One tyrosine, on a loop of the target, was the most heavily used residue of this site: six side chains of the starting binder packed against it. The target is a bacterial MmcQ/YjbR family DNA-binding protein, and the binder is a minibinder of 82 residues.

Target sequence: MDKQQLLDYCLMKPGSEQDYQSDWQADRVRVAEKMFALIGEAYGRPVISLKCGIELAEQLRDRHAEIIPGYYLNKAHWNSVYLDGALPDSQFYQLIDISYQLVVAGLSKKKRQELGI

Starting binder sequence: MEKELIEALKNAKNPEEFHEALFRFALAMQEKDSDFSEEMKEIVEELAEEIVKENGLDPAELRRIFSMTMYDVNMDFDDFLQ

Co-folded model of the target and the binder:
Amino acid sequence: MDKQQLLDYCLMKPGSEQDYQSDWQADRVRVAEKMFALIGEAYGRPVISLKCGIELAEQLRDRHAEIIPGYYLNKAHWNSVYLDGALPDSQFYQLIDISYQLVVAGLSKKKRQELGI
Amino acid sequence: MEKELIEALKNAKNPEEFHEALFRFALAMQEKDSDFSEEMKEIVEELAEEIVKENGLDPAELRRIFSMTMYDVNMDFDDFLQ
């Protein structure tokens, strides 16, 4: 999986903004100032960290060796996915969609209206 | 409660144990009606010097863990309050 392809896909999400966090050595993608994707490194390997429902997050980790508990994040709500593994590109896009929708679902009705989402 | 969480920080032997202890401590401070970020900085900075010295953890990695944990906790707390 290519990092720039993931960034491009994230940035197609309505209201998304990207910045680089030097202390984290990672690219952060946010909607309404809330992070839904973080592209950096874990254990020397490139990862994307994404929010996920607790039950699905555990199921994904059980099924895929490339999916680990969120690296330096709330491990109940975040998974980190190795970019250099065997996970199909379509799975990455699906996981990004899930993360984005979870974060958006947590926004106030007013905030969602302001962003047109 | 605070004492137990501070002891967990002191006893962290690797980056993952440090992150877990810090995460729990940050959540406990967030539930207090105070500026937990500044209070957390003071406590963690004192402990980080001891932890680096005793366990050989990289100071840059500890700073990364702290910065990410504080952002993560603040983001979740803001969501809860909305």
């Amino acid at each position: 999986m290519d990092k720039q392809q993931l960034l491009d896909y994230c940035l197609m999400k309505p209201g998304s903004e990207q910045d680089y966090q030097s202390d984290w050595q990672a690219d952060r993608v946010r909607v309404a100032e809330k992070m839904f994707a973080l592209i950096g490194e874990a254990y020397g390997r490139p990862v994307i960290s994404l929010k996920c429902g607790i039950e699905l997050a555990e199921q994904l980790r059980d099924r895929h060796a490339e999916i680990i508990p969120g690296y330096y994040l709330n491990k109940a709500h975040w998974n980190s996915v190795y970019l250099d593994g065997a996970l199909p590109d379509s799975q990455f896009y699906q996981l990004i969609d899930i993360s984005y929708q979870l974060v958006v679902a947590g926004l106030s009705k007013k905030k969602r209206q302001e962003l047109g989402i | 409660m605070e004492k137990e969480l501070i002891e967990a920080l002191k006893n962290a032997k690797n980056p993952e144990e440090f992150h877990e202890a810090l995460f729990r401590f940050a959540l406990a401070m967030q539930e207090k009606d105070s500026d937990f970020s500044e209070e957390m900085k003071e406590i963690v900075e004192e402990l980080a010097e001891e932890i680096v010295k005793e366990n050989g953890l990289d100071p840059a990695e500890l700073r990364r863990i702290f910065s990410m944990t504080m952002y993560d906790v603040n983001m979740d707390f803001d969501d809860f309050l909305q």

That tyrosine is Tyr72 of the target. In the starting model it was contacted by Pro15 and His19 from the binder's helix 2, and by Glu61, Arg64, Ile65 and Met68 from helix 4. Further along helix 4, Ser67, Met68 and Tyr71 met the target's Trp24, while Asp76 and Asp79 faced the positive charge of Lys51. The complexes are predicted structures, and each verdict on binding comes from scoring those predicted interfaces, not from an experiment. Each design below changed the working design, meaning the best one so far.

### Design 1: p.Glu16Asp/p.Asp76Asn

Two acidic residues of the binder were changed. Glu16, on helix 2, hydrogen-bonded to and packed on the target's Tyr43; Asp76, on helix 4, formed a salt bridge with Lys51. The new design was superior by the score and became the working design. Asp16 kept both contacts with Tyr43, and Asn76 held Lys51 through a hydrogen bond in place of the salt bridge. Nearby, Asp72 gained a hydrogen bond to Trp78 and Phe80 now packed on Asn74, though Met75 lost its packing on Met35 and Trp78. Asparagine is neutral but still polar, which probably let it stay paired with the lysine. The two substitutions were not tested apart.

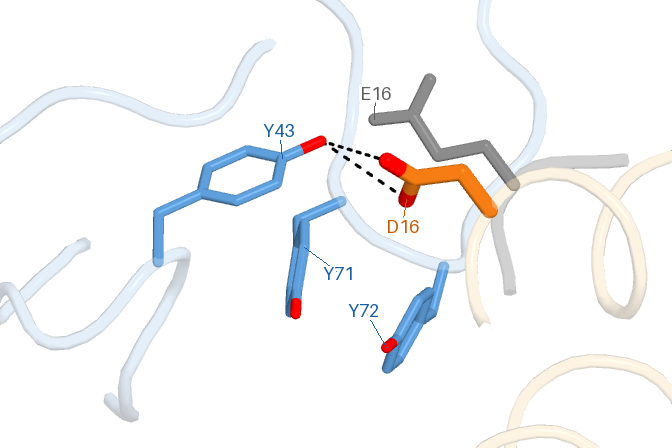
Close-up of p.Glu16Asp, with the old side chain in gray, the new one in orange and the target's Tyr43, Tyr71 and Tyr72 in blue. These views use one predicted model apiece and draw its polar contacts as dashes; some don't hold up in repeat predictions, and the text doesn't count them.

### Design 2: p.Pro15Gly/p.Arg64Asn

Pro15 packed on Tyr72. Arg64 did more: it packed on the target's Asp23, Trp24 and Tyr72, and its side chain hydrogen-bonded to the backbone of Trp24 and Glu41. With both replaced, predicted affinity fell, and the working design stayed as it was. Gly15 had only a marginal contact with Tyr72, and Asn64 kept little more than a trace of its packing, with no hydrogen bonds. Both new side chains are smaller, so lost contact surface is a likely reason, but the share of each is unknown.

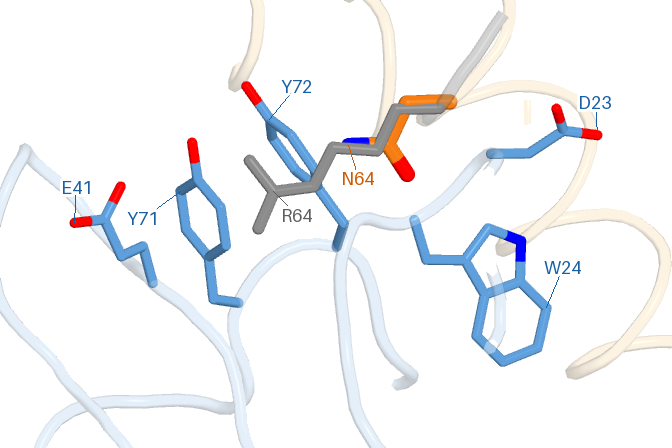
Close-up of p.Arg64Asn beside the target's Asp23, Trp24, Glu41, Tyr71 and Tyr72.

### Design 3: p.Glu61Val/p.Ser67Pro

Both positions lie on helix 4. Glu61 hydrogen-bonded to Tyr72 and packed on it, while Ser67 hydrogen-bonded to Trp24. This was a much poorer predicted binder and was not carried forward. The model gave no reliable placement for the variant, so its new contacts cannot be read. Neither valine nor proline has a side chain able to hydrogen-bond, which may explain part of the loss.

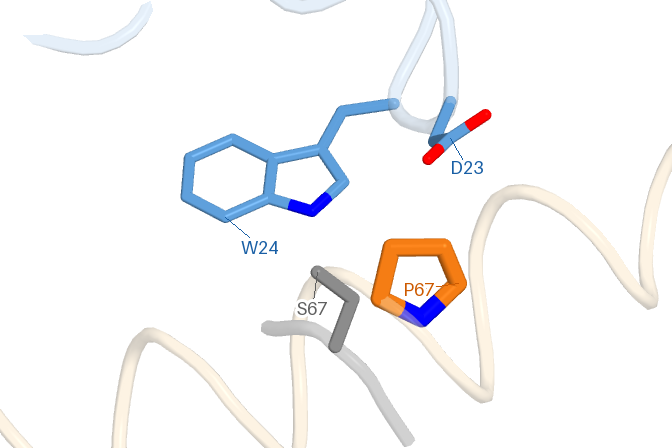
Close-up of p.Ser67Pro beside the target's Asp23 and Trp24.

### Design 4: p.Ala26Ile/p.Asp35Pro

Here the substitutions fell away from the interface. Ala26, on helix 2, and Asp35, in a loop, had no lasting contact with the target. Computed binding nevertheless went down, and the working design was kept. The variant's pose was too uncertain to interpret, and the earlier contacts do not explain the result. An effect on the binder's own fold is possible, since proline restricts the backbone.

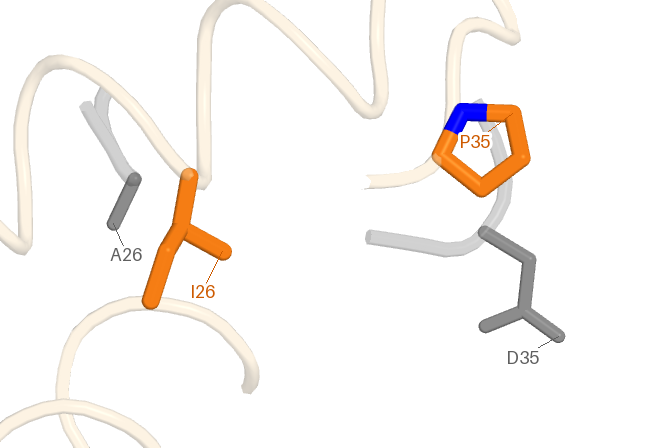
Close-up of p.Ala26Ile and p.Asp35Pro, with no target residue near enough to be drawn.

### Design 5: p.Glu61Leu/p.Met68Phe

Glu61 was again the hydrogen-bonding partner of Tyr72, this time changed together with Met68, which packed on Trp24, Tyr72 and Leu73. The modelled interaction became far weaker, so neither substitution was retained. No dependable pose came out of the prediction. Leucine cannot replace glutamate's hydrogen bond, a plausible cost, but whether the phenylalanine also did harm cannot be separated here.

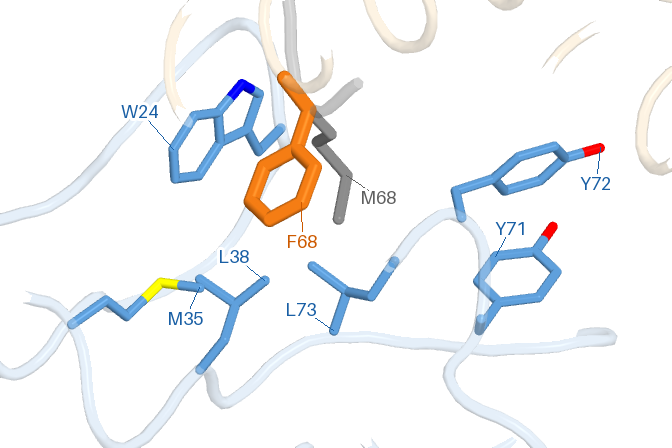
Close-up of p.Met68Phe beside the target's Trp24, Met35, Leu38, Tyr71, Tyr72 and Leu73.

### Design 6: p.Pro15Gly/p.Met68Gly

This design cut back two packing residues at once: Pro15, against Tyr72, and Met68, against Trp24, Tyr72 and Leu73. It was inferior by a wide margin in the score, and the working design did not change. The prediction was not trustworthy enough to show what remained in contact. Glycine has no side chain to pack with, so the loss of nonpolar surface at both places is the likely cause.

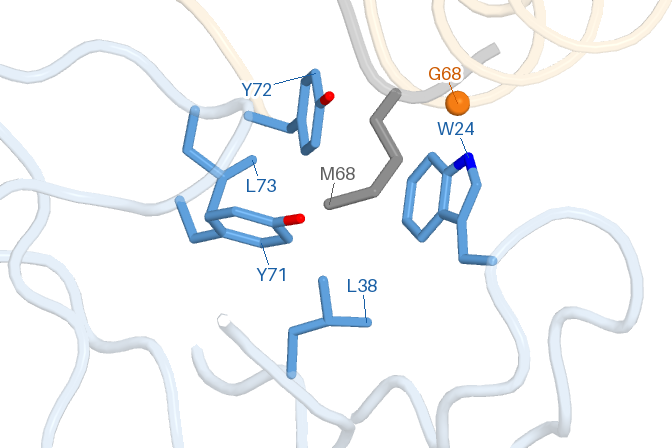
Close-up of p.Met68Gly beside the target's Trp24, Leu38, Tyr71, Tyr72 and Leu73.

### Design 7: p.Ser67Thr/p.Met75Gly

Ser67 hydrogen-bonded to Trp24. Met75, two turns further along helix 4, packed on Lys34 and also hydrogen-bonded to it through the binder's backbone. Predicted affinity dropped, and the pair was set aside. How the variant would sit on the target remained unclear. Threonine keeps a hydroxyl, whereas glycine gives up the whole side chain that packed on Lys34; that makes glycine a reasonable suspect, though not a proven one.

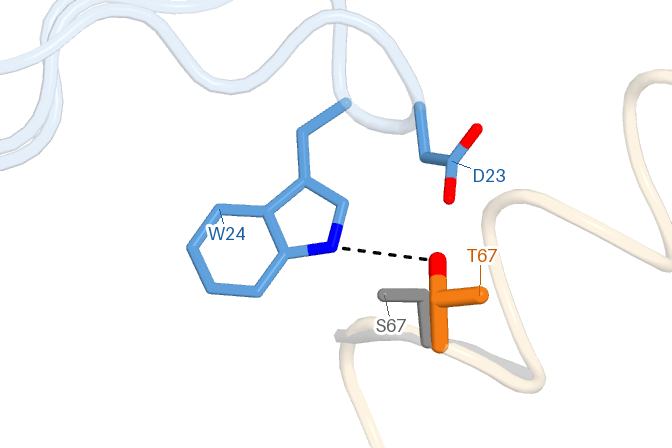
Close-up of p.Ser67Thr beside the target's Asp23 and Trp24.

### Design 8: p.Ser67Trp/p.Asp79Glu

Ser67, still hydrogen-bonded to Trp24, was exchanged for the largest natural side chain. Asp79, in a salt bridge with Lys51, was exchanged for a longer acid. Computed binding went down sharply, leaving the working design in place. The model could not position this variant with confidence. Glutamate preserves the negative charge, while tryptophan is far bulkier than serine and may not have fitted, but the pair does not settle which change was at fault.

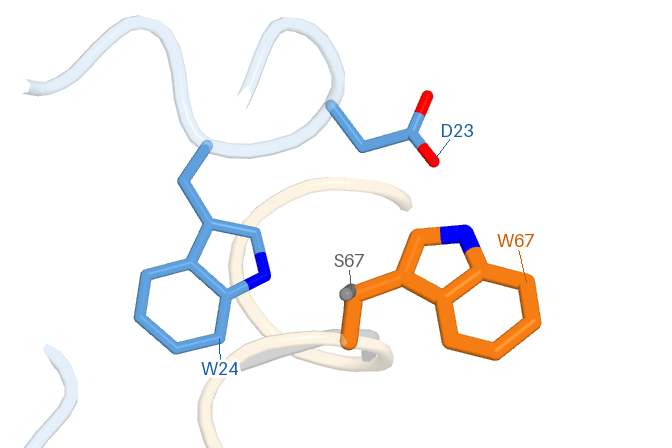
Close-up of p.Ser67Trp beside the target's Asp23 and Trp24.

### Design 9: p.Met68Ser/p.Tyr71Thr

Met68 packed on Trp24, Tyr72 and Leu73. Tyr71 packed on Trp24, Arg28 and Met35, and its side chain hydrogen-bonded to the backbone of Glu33. With both shortened, the design was a far poorer predicted binder and went no further. Its pose was not resolved well enough to list contacts. Serine and threonine are small and polar, so they probably could not cover the same nonpolar surface.

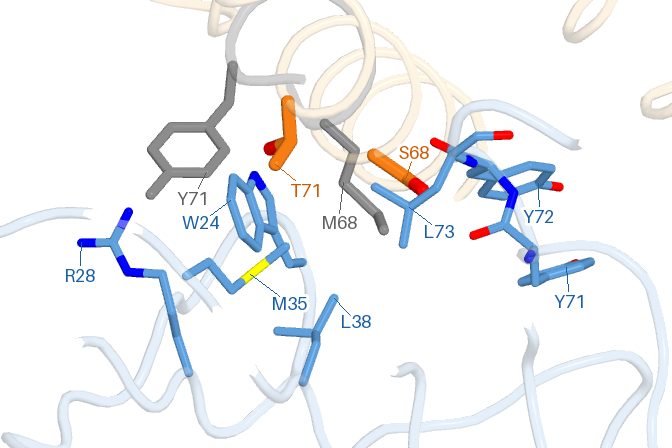
Close-up of p.Met68Ser and p.Tyr71Thr, the variant laid onto the earlier design's pose, beside the target's Trp24, Arg28, Met35, Leu38, Tyr71, Tyr72 and Leu73.

### Design 10: p.Arg64Tyr/p.Asp79Tyr

Two charged residues became tyrosines. Arg64 packed on Asp23, Trp24 and Tyr72 and hydrogen-bonded to the backbone of Trp24 and Glu41; Asp79 held Lys51 by a salt bridge. The modelled interaction weakened greatly, and the working design stood. The contacts of the new tyrosines could not be established. A neutral tyrosine cannot form the salt bridge that Asp79 made, which likely contributed.

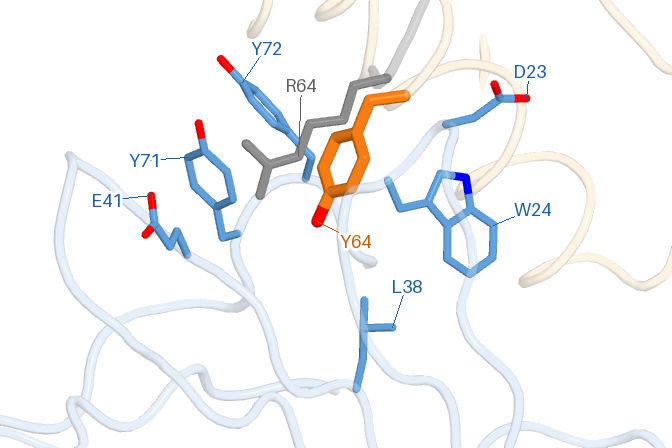
Close-up of p.Arg64Tyr beside the target's Asp23, Trp24, Leu38, Glu41, Tyr71 and Tyr72.

### Design 11: p.His19Phe

This single substitution was on helix 2. The side chain of His19 hydrogen-bonded to the backbone of Tyr72, and it packed on Tyr72 and Leu73. Replacing it made the design much inferior by the score, so His19 remained. No firm pose was obtained. Phenylalanine keeps an aromatic ring but cannot hydrogen-bond, so the lost polar contact is the likeliest reason; with nothing else changed, the effect belongs to this position.

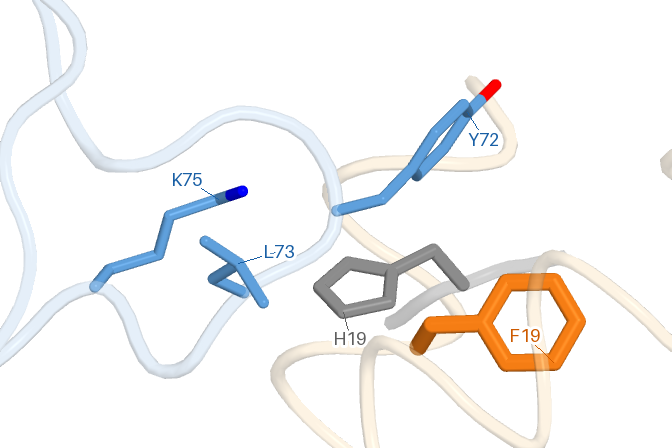
Close-up of p.His19Phe beside the target's Tyr72, Leu73 and Lys75.

### Design 12: p.Tyr71Met

Tyr71 was changed alone. It packed on Trp24, Arg28 and Met35, and hydrogen-bonded through its side chain to the backbone of Glu33. Predicted affinity fell steeply, and the tyrosine was kept. The model offered no pose firm enough to compare. Methionine is nonpolar and can pack, but it lacks both the ring and the hydroxyl; this result alone does not say whether either loss was decisive.

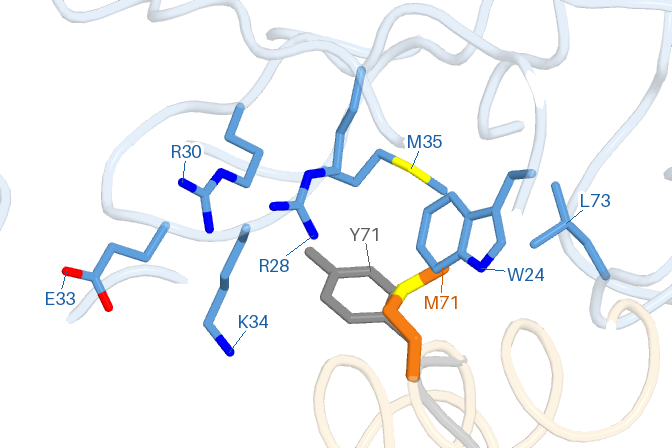
Close-up of p.Tyr71Met beside the target's Trp24, Arg28, Arg30, Glu33, Lys34, Met35 and Leu73.

### Design 13: p.Phe80Tyr

Phe80, near the end of helix 4, packed on the target's Asn74 and His77. Its replacement by tyrosine gave a better predicted binder, which became the working design. Tyr80 kept both packing contacts and added a hydrogen bond to Trp78. Elsewhere, Met68 no longer packed on Leu73, and Asp72 lost its hydrogen bond to Trp78. The added hydroxyl probably helped by bringing a polar contact without giving up the ring.

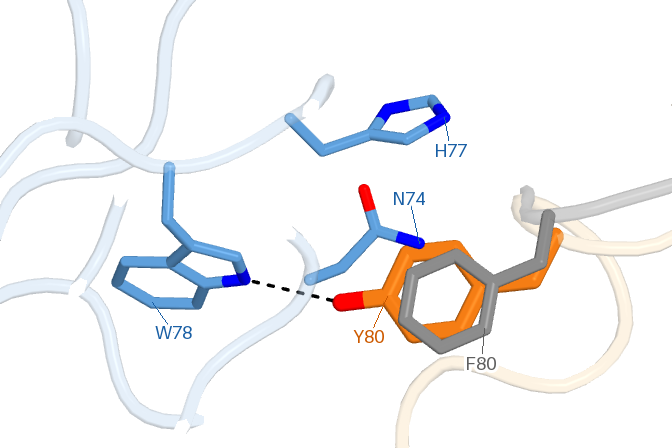
Close-up of p.Phe80Tyr beside the target's Asn74, His77 and Trp78.

### Design 14: p.Thr69Ala

Thr69 lies on helix 4 but had no lasting contact with the target. The substitution left computed binding about level, and it was not carried forward. Ala69 made no contact either, although Met68 regained its packing on Leu73. A residue that does not touch the target would be expected to matter little, and that fits the result.

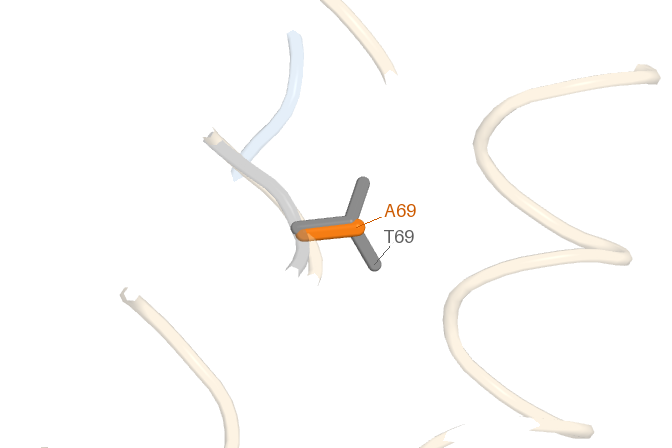
Close-up of p.Thr69Ala, with no target residue near enough to be drawn.

### Design 15: p.Tyr71Phe

Tyr71 was tested again, still packing on Trp24, Arg28 and Met35 and hydrogen-bonding to the backbone of Glu33. By the score, phenylalanine was roughly equal to tyrosine, so the working design kept Tyr71. Phe71 held all three packing contacts but lost the hydrogen bond, and Pro15 stopped packing on Tyr72. The retained aromatic packing may have made up for the missing hydroxyl.

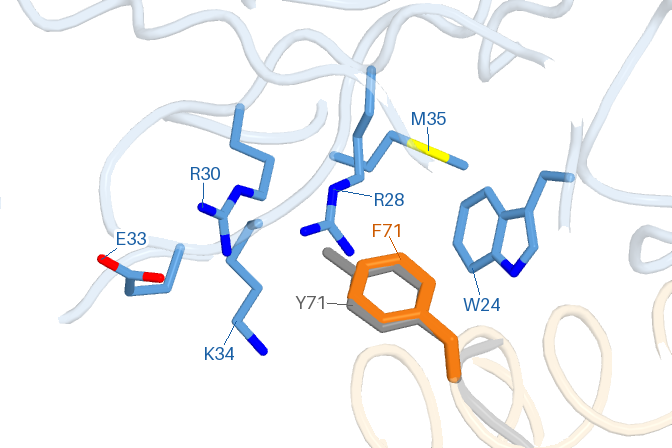
Close-up of p.Tyr71Phe beside the target's Trp24, Arg28, Arg30, Glu33, Lys34 and Met35.

### Design 16: p.Arg64Lys/p.Met75Glu

Arg64 packed on Trp24 and Tyr72, with side-chain hydrogen bonds to the backbone of Trp24 and Glu41. Met75 met Lys34 only through a hydrogen bond from the binder's backbone. The double change strengthened the modelled interaction and became the working design. Lys64 kept its packing but not its hydrogen bonds. Glu75 kept the backbone bond, packed on Lys34, and added a side-chain hydrogen bond to the backbone of Met35; Met68 also packed on Leu73 again. A negative glutamate suits the neighborhood of a lysine, which may have outweighed the arginine's lost bonds.

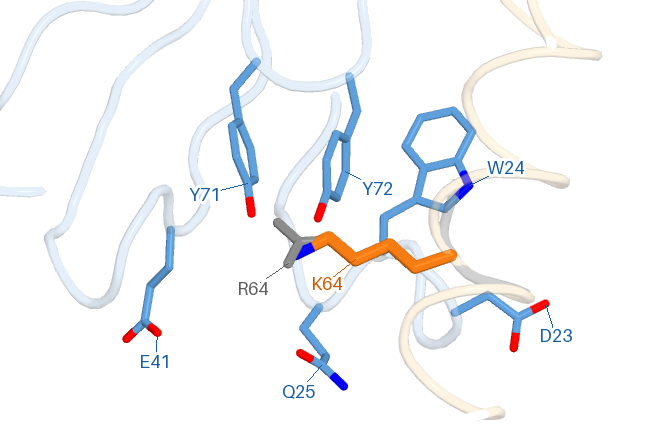
Close-up of p.Arg64Lys beside the target's Asp23, Trp24, Gln25, Glu41, Tyr71 and Tyr72.

### Design 17: p.Phe23Leu/p.Tyr80His

Phe23, on helix 2, packed on Asn74. Tyr80 packed on Asn74 and His77 and hydrogen-bonded to Trp78. Computed binding dropped heavily with both replaced, and the working design was left alone. Leu23 had no lasting contact, and His80 reached only Asn74, by packing and a hydrogen bond. Glu75 gained a salt bridge with Lys34 and Asp79 packed on His77, but Asp16 no longer packed on Tyr43, and His19 lost its hydrogen bonds to the backbone of Tyr72 and Leu73. The smaller side chains probably gave up too much contact, though their separate effects are unknown.

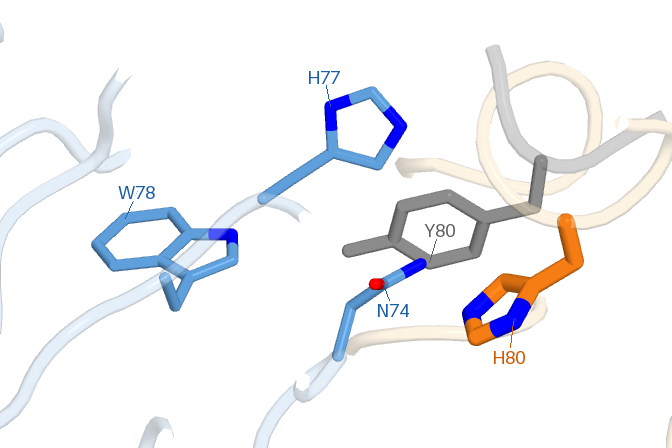
Close-up of p.Tyr80His beside the target's Asn74, His77 and Trp78.

### Design 18: p.Leu27Phe/p.Tyr71Met

Leu27, on helix 2, had no lasting contact with the target. Tyr71 packed on Trp24, Arg28 and Met35, its hydrogen bond to Glu33 already absent from the working design. The pair was superior by the score and was carried forward. Phe27 still did not touch the target; Met71 packed on Trp24 and Met35 but not Arg28. Ser67 now also packed on Trp24, while Glu75 lost its packing on Lys34. These contacts do not explain the gain. Methionine alone had done badly here in an earlier background, so its effect may depend on Phe27 or on the other changes made since.

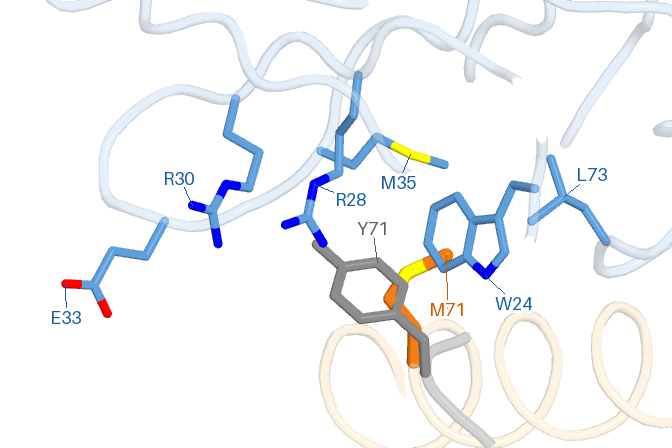
Close-up of p.Tyr71Met beside the target's Trp24, Arg28, Arg30, Glu33, Met35 and Leu73.

### Design 19: p.Pro15Lys/p.Ile65Phe

Pro15 and Ile65 both packed on Tyr72, from helix 2 and helix 4. Their replacement produced a far poorer predicted binder, and the working design was retained. Lys15 made only slight contact with Tyr71 and Tyr72, whereas Phe65 still packed on Tyr72. Asp72 gained a hydrogen bond to Trp78, but Asp16 lost all contact with Tyr43, and His19 lost its hydrogen bond to the backbone of Leu73. The weaker packing of a charged lysine is one plausible cause; a harmful effect of the larger Phe65 is not excluded.

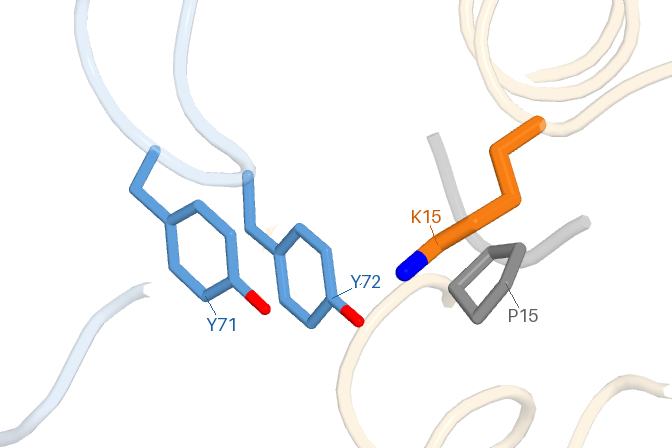
Close-up of p.Pro15Lys beside the target's Tyr71 and Tyr72.

### The best design and what the target wants

The best design was the one that brought in Phe27 and Met71. It also carried Asp16, Lys64, Glu75, Asn76 and Tyr80, and its predicted binding was far better than that of the starting design.

Final binder sequence: MEKELIEALKNAKNPDEFHEALFRFAFAMQEKDSDFSEEMKEIVEELAEEIVKENGLDPAELRKIFSMTMMDVNENFDDYLQ

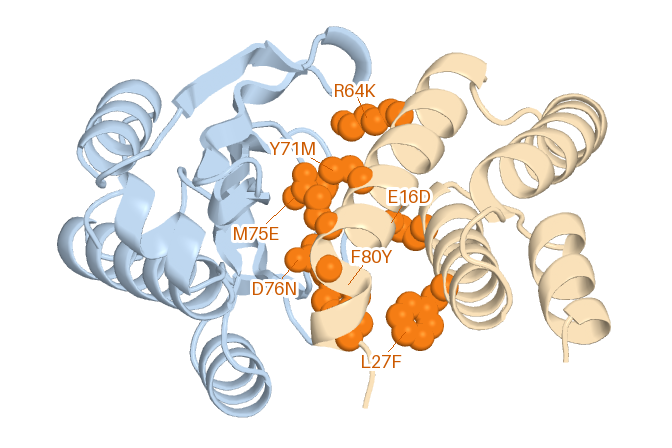
The whole final complex, with the target in pale blue, the binder in pale orange and the side chains that differ from the start as orange spheres.

The predictions favor a binder that covers Tyr72 and Trp24 with closely packed side chains and places polar groups around them. His19 has the clearest support: phenylalanine alone was much worse there, so a side chain that both packs and hydrogen-bonds to the loop backbone is favored. Met68 appears to need its nonpolar bulk, since phenylalanine, glycine and serine all accompanied large losses, though always with a second change. With the same caution, Pro15 is better left than turned into glycine or lysine, Glu61 than into valine or leucine, and Ser67 than into proline, threonine or tryptophan.

Around Lys34 and Lys51, the predictions favor acidic or polar side chains: Glu75, Asn76 and Asp79 were all in the best design. Replacing Asp79 with tyrosine, or even with glutamate, came with large losses, again in pairs. At position 64, lysine was accepted alongside Glu75, while asparagine and tyrosine appeared in poorer pairs. Near Asn74, His77 and Trp78, an aromatic ring with a hydroxyl is favored at position 80, where tyrosine alone improved on phenylalanine.

Position 71 calls for care. Phenylalanine matched tyrosine, and methionine failed alone but succeeded later beside Phe27, so a substitution there is best judged again whenever the background changes. What to avoid, on this evidence, is trimming the packing residues, removing hydrogen-bonding groups that face Tyr72, and assuming that positions away from the target are free: the pair at Ala26 and Asp35 lowered predicted binding without touching it.